# Nanobody design against a Bacteroidota four-helix bundle protein

The target was a four-helix bundle protein from Bacteroidota, possibly represented here by a single domain. The binding site covered part of one helix, the loop following it and nearby helical surface.

Target sequence: MHNFRQLQIWKEGMAIAKATYLLINILPSKEKFGLISQISRCAVSVPSNVAEGSSRSSNKEFGHFLSIALGSLFELETQLLLSADLGFLTSEHIESLLTEIIQLQKKISTFKKTLI

Starting nanobody (VHH) sequence: QVQLVESGGGLVQTGDSLRLSCAASGRISSFSYMGWFRQAPGKERELVAAIIVENDLPYYADFAKGRFTISRDNAKNMLYLRMSSLKPEDTAVYYCAAREEYGNIHDAENWKYWGQGTQVTVSS

Computed backbone of the complex, before any changes:
Amino acid sequence: MHNFRQLQIWKEGMAIAKATYLLINILPSKEKFGLISQISRCAVSVPSNVAEGSSRSSNKEFGHFLSIALGSLFELETQLLLSADLGFLTSEHIESLLTEIIQLQKKISTFKKTLI
Amino acid sequence: QVQLVESGGGLVQTGDSLRLSCAASGRISSFSYMGWFRQAPGKERELVAAIIVENDLPYYADFAKGRFTISRDNAKNMLYLRMSSLKPEDTAVYYCAAREEYGNIHDAENWKYWGQGTQVTVSS
Repeated sequence: MHNFRQLQIWKEGMAIAKATYLLINILPSKEKFGLISQISRCAVSVPSNVAEGSSRSSNKEFGHFLSIALGSLFELETQLLLSADLGFLTSEHIESLLTEIIQLQKKISTFKKTLI
Repeated sequence: QVQLVESGGGLVQTGDSLRLSCAASGRISSFSYMGWFRQAPGKERELVAAIIVENDLPYYADFAKGRFTISRDNAKNMLYLRMSSLKPEDTAVYYCAAREEYGNIHDAENWKYWGQGTQVTVSS
């Protein structure tokens, strides 16, 4: 059992989710049920799955939830890049957040390998 | 108590530049965004530019891109809008505004604090 609030990957997931919520306010209102909804769901899923996995009794189950968090990070990366490609956000808006997302993808992948 | 006070408006000619200023005072620590709206006669207020207070990342409406620059001086609690290549269609009352973190920035109703406005008139 892990104290998930002390996990670096959880702290980084929370920071990414907060930064993402500030950015989705810039998207056009017509995307409320489109990209705004999709991006916010992925952002919240990252720290949520880290926390849920840490509550499980086995490293195998923890690793499964970390795979879900990692998948959400790839989805989030894709949706931010798509938002920029569609002109809803600029490269400057997403550049720093993308760097943090990619770093967390690597940290989760490495952490997950220690559980096998 | 929050107060936003605009200055720098006036009458200019097509092609001129103008810098608007907004002084913020009071309990401003809760601001997540500051921005500029404009309202031409008979039209609704529209977002011109916004800035994320935490990191100074800007947003610009399409009509403002390449011509307008939003910036802040955090030490002085000042927000600026530098407008260049001004056109008659830029004639409007310009409002400084601020808001907390929730809600879409394009909806004026999501902006909690407003200045009195400063008139910009661009002649042919």

Numbering ran sequentially along each chain, without an antibody numbering scheme. All structures and binding outcomes here came from computation, not measurement.

Initially, the nanobody's Y33 in CDR1 sat against target L22 and N25, while CDR2 reached target I26 and H93. CDR3 followed the target from N25 to S29, largely through hydrogen bonds. Each step mutated the current lead, at first the starting nanobody, and was compared with it.

## Step 1. Y33R and E54D

Y33R in CDR1, together with E54D in CDR2, was predicted to diminish binding greatly. Y33 had rested on target L22 and hydrogen-bonded to its backbone and to N25, whereas E54 only grazed L22. The variant could not be placed reliably on the target. Losing the tyrosine was the likelier cause, although the mutations were not separated.

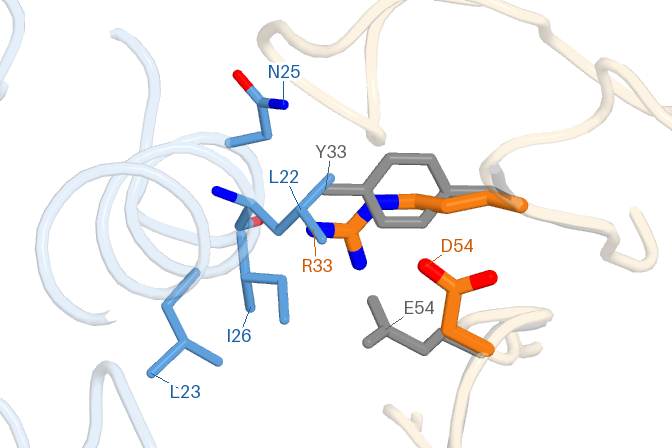
Y33R and E54D, with the variant laid onto the earlier design's pose near target L22, L23, N25 and I26 (old side chains gray, new ones orange, target residues blue). These views use one predicted model apiece and draw its polar contacts as dashes; the text goes by what most predictions agree on, which may be fewer bonds.

## Step 2. I105K

With I105K in CDR3, the nanobody was a far poorer predicted binder. I105 had lain against target N25 and I26 and made a backbone-to-backbone hydrogen bond with N25. No dependable complex emerged with lysine, whose charge was probably unwelcome beside the nonpolar I26.

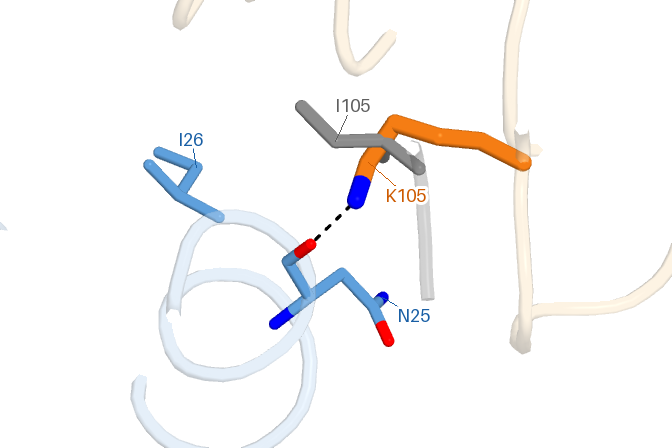
I105K beside target N25 and I26.

## Step 3. Y33K and L57I

Combining Y33K with L57I in CDR2 was predicted to make the nanobody bind much more weakly. Y33 had engaged target L22 and N25, and L57 had leaned on target H93. The new binding mode was unresolved. Replacing an aromatic ring with a flexible, charged chain seemed more disruptive than exchanging leucine for its isomer, but neither was tested alone.

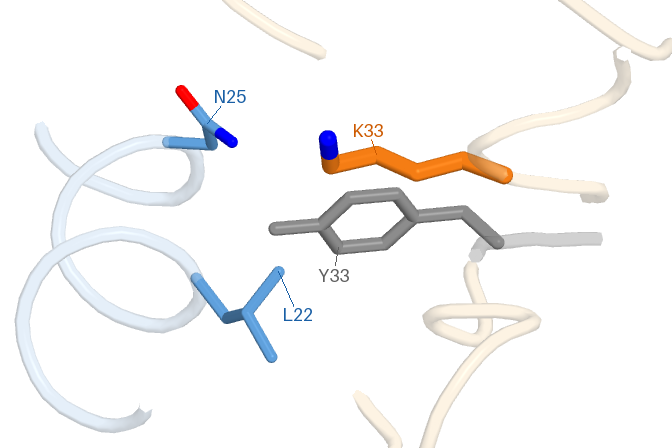
Y33K beside target L22 and N25.

## Step 4. N104Y

The CDR3 mutation N104Y was predicted to bind worse. N104 had hydrogen-bonded to target S29 and the backbone of N25 and L27, while tyrosine merely rested against S29. Binder E101 also lost its backbone bond to N25, although binder Y102 gained contact with target K18 and L22. A compact amide apparently suited the exposed backbone at the helix end better than a bulky ring.

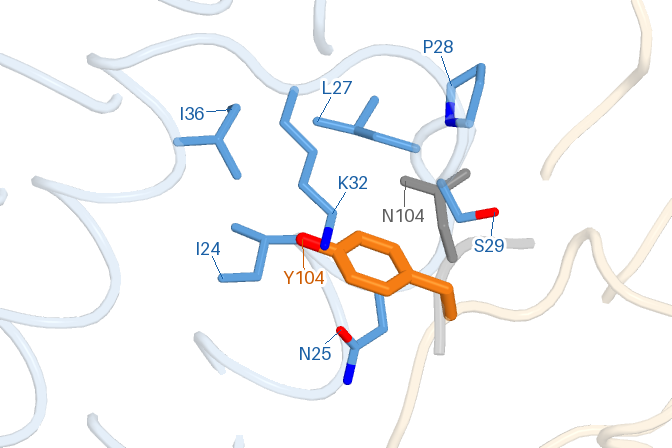
N104Y among target I24, N25, L27, P28, S29, K32 and I36.

## Step 5. D107E

D107E in CDR3 was predicted to boost binding, and the variant became the current lead. Both acidic side chains only brushed target S29. Elsewhere, binder E54 gained a salt bridge with target K18 and settled against L22, while hydrogen bonds from binder E101 to N25 and binder N104 to S29 disappeared. The benefit may therefore have come indirectly, from a shift in how the nanobody sat.

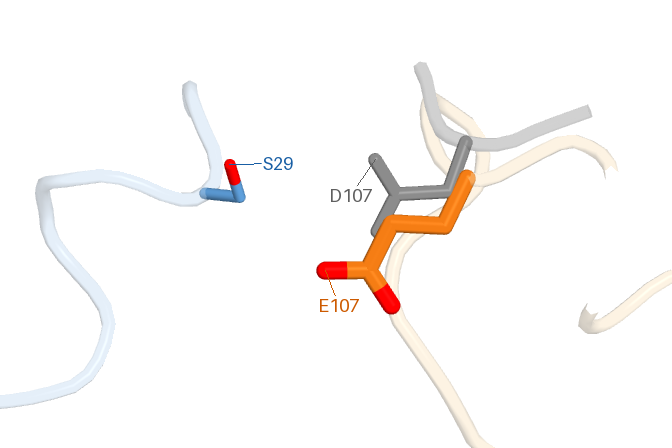
D107E near target S29.

## Step 6. I52D

Introducing I52D in CDR2 gave a much poorer predicted binder. I52 had formed a hydrophobic contact with target L22, and the aspartate variant had no trustworthy placement. A carboxylate pressed against leucine would give up water without gaining a polar partner, a plausible reason for the loss.

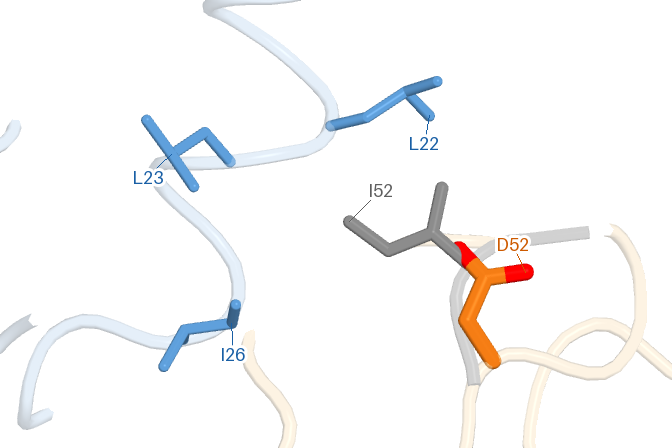
I52D near target L22, L23 and I26.

## Step 7. I52T and E54D

The pair I52T and E54D was predicted to bind far worse. Both original residues had contacted target L22, and E54 also formed the salt bridge with K18. The variant's position on the target was uncertain. Threonine offers less nonpolar surface and aspartate has a shorter reach, so either could have contributed.

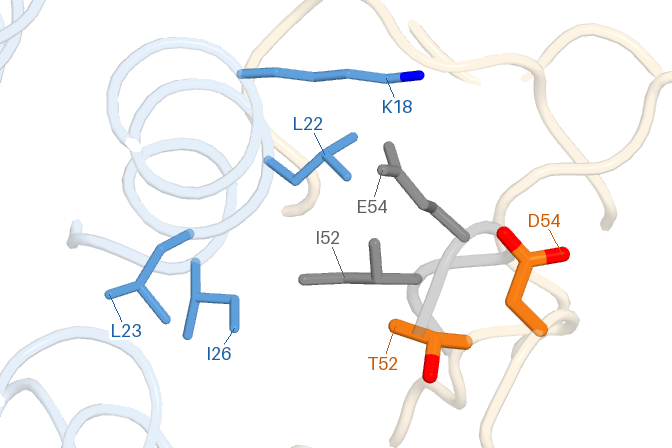
I52T and E54D near target K18, L22, L23 and I26.

## Step 8. P58K and G103R

With P58K in CDR2 and G103R in CDR3, the nanobody was predicted to bind more tightly, and both mutations joined D107E in the current lead. K58 kept proline's backbone hydrogen bond to target H93. R103 lost glycine's backbone bond to target N25 and only skimmed that residue.

Meanwhile, binder Y102 gained contact with target K18, and binder E107 formed a hydrogen bond to S29. Replacing proline and glycine changes the shapes a loop can adopt, which may have repositioned these neighbours. Neither mutation could be credited individually.

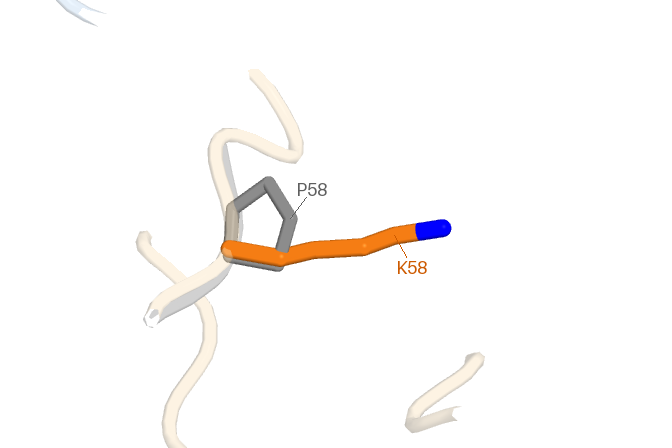
P58K, with no target residue close enough to be drawn.

## Step 9. I105V

I105V left predicted binding about the same, and the current lead was kept. Valine preserved the backbone hydrogen bond and side-chain contact with target N25 but no longer reached I26. Set beside I105K, this suggested that a branched, nonpolar side chain mattered more here than touching I26.

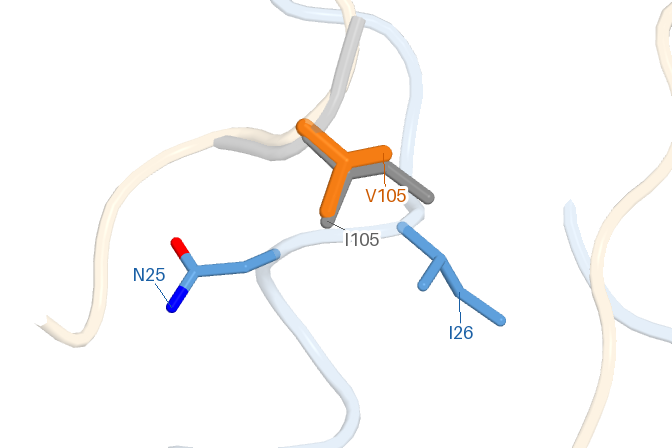
I105V beside target N25 and I26.

## Step 10. Y33F and Y102K

Y33F, paired with Y102K in CDR3, was predicted to diminish binding sharply. Lacking the hydroxyl, F33 lost the hydrogen bonds to target L22 and N25, along with the L22 contact, and simply lay against N25. Y102 had covered target K18, Y21 and L22, but K102 retained only L22. The missing hydroxyl and a positive charge near K18 were both plausible causes.

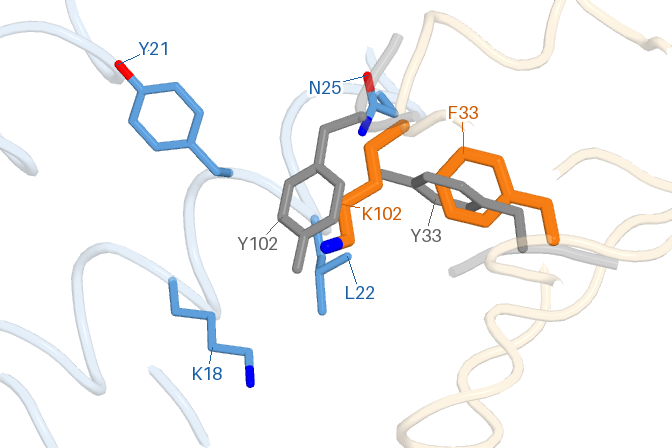
Y102K and Y33F near target K18, Y21, L22 and N25.

## Step 11. Y102V

After Y102V, predicted binding was essentially unchanged, so the current lead stayed. Valine gave up target K18 but still sat against Y21 and L22. A small hydrophobic side chain seemed sufficient for this patch, with neither the ring nor its K18 contact essential.

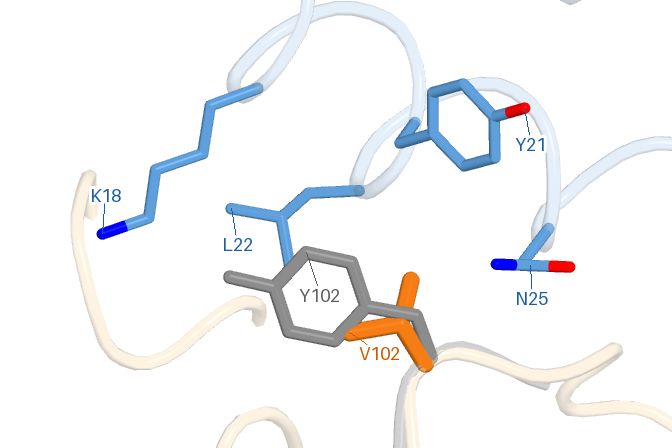
Y102V near target K18, Y21, L22 and N25.

## Step 12. V53L

The V53L variant, altered in CDR2, was a poorer predicted binder. Neither valine nor leucine touched the target consistently. However, binder Y33 lost its packing against target L22, binder Y59 left I26, and binder Y102 left K18, while binder L57 gained L23. The larger side chain may have reshaped CDR2 and unsettled the surrounding interface.

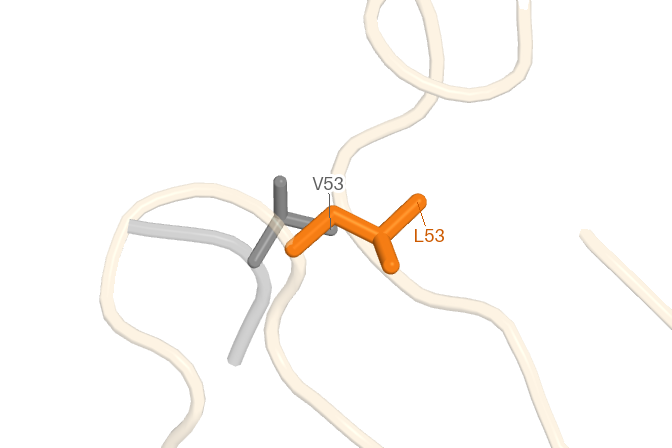
V53L, with no target residue near enough to be drawn.

## Step 13. Y33L

Y33L was predicted to bind far more weakly. Tyrosine had supplied contact with target L22 and hydrogen bonds to its backbone and N25, and the leucine variant yielded no credible complex. This mutation isolated position 33 and suggested that hydrophobicity alone could not replace a ring carrying a hydroxyl.

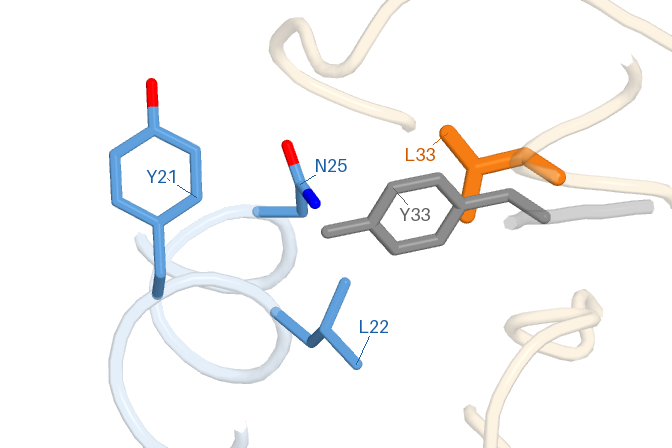
Y33L near target Y21, L22 and N25.

## Step 14. Y102W

With Y102W, the nanobody was predicted to bind much worse. Tryptophan retained target L22 but lost K18 and Y21. Binder Y33 also lost its hydrogen bonds and its L22 contact, while binder L57 picked up target L23 and I26. Since valine had been tolerated, the larger ring system probably crowded the site and displaced Y33.

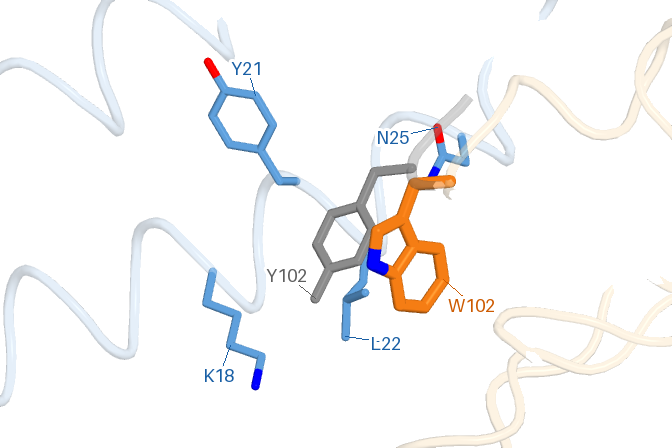
Y102W near target K18, Y21, L22 and N25.

## Step 15. L57N

L57N was predicted to diminish binding. Asparagine kept leucine's contact with target H93 and added a hydrogen bond to its backbone, while binder Y102 lost contact with K18. These contacts did not explain the decline well, since Y102V had lost K18 harmlessly. The new bond may not have repaid the cost of burying a polar amide.

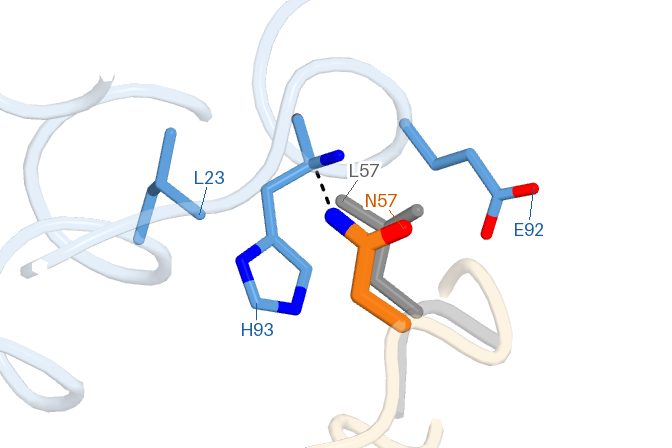
L57N near target L23, E92 and H93.

## Step 16. S32A and I105V

S32A in CDR1, combined with I105V, made no appreciable difference to predicted binding and was not carried forward. Like serine, alanine only grazed target L22, and V105 again kept N25 while losing I26. The serine hydroxyl appeared dispensable at this peripheral position.

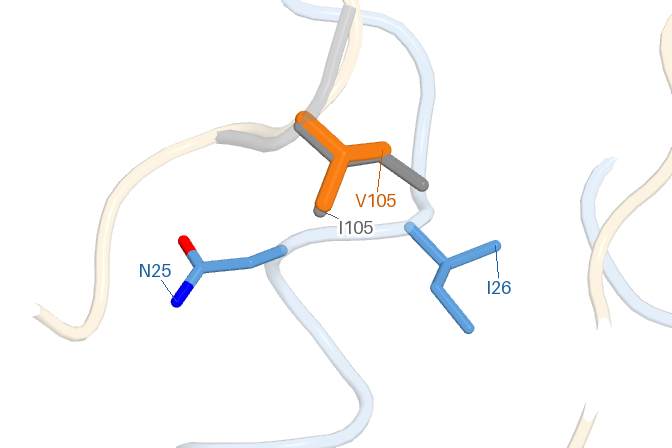
I105V next to target N25 and I26.

## Final design

The best design came from step 8 and carried P58K, G103R and D107E. It was a far better predicted binder than the starting nanobody, although confidence in its modelled interface was moderate.

Final sequence: QVQLVESGGGLVQTGDSLRLSCAASGRISSFSYMGWFRQAPGKERELVAAIIVENDLKYYADFAKGRFTISRDNAKNMLYLRMSSLKPEDTAVYYCAAREEYRNIHEAENWKYWGQGTQVTVSS

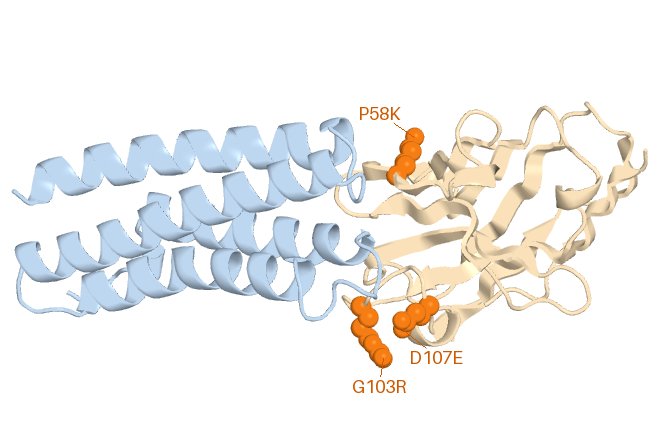
The whole final complex, with the target pale blue, the binder pale orange and side chains that differ from the start as orange spheres.

## What the predictions favored

The interface centred on target L22 and N25. The predictions favored tyrosine at binder position 33 to engage both, hydrophobic I52 against L22, and E54 within reach of K18. Binder position 102 accepted tyrosine or valine against target Y21 and L22.

Around the helix end, the predictions favored the small amide of binder N104 for bonding to the target backbone, and isoleucine or valine at 105. Binder H106 bonded to the backbone of target I26, and Y59 lay against that residue, though neither was mutated. Leucine was preferred to asparagine at binder 57, beside target H93. The gains came from glutamate at 107 and from K58 with R103, apparently in large part through contacts made elsewhere.

The changes to avoid were replacing binder Y33, placing charge at 52 or 105, and adding bulk at 53, 102 or 104. Overall, the predictions favored snug nonpolar contact around target L22, with well-placed hydrogen bonds along the end of its helix.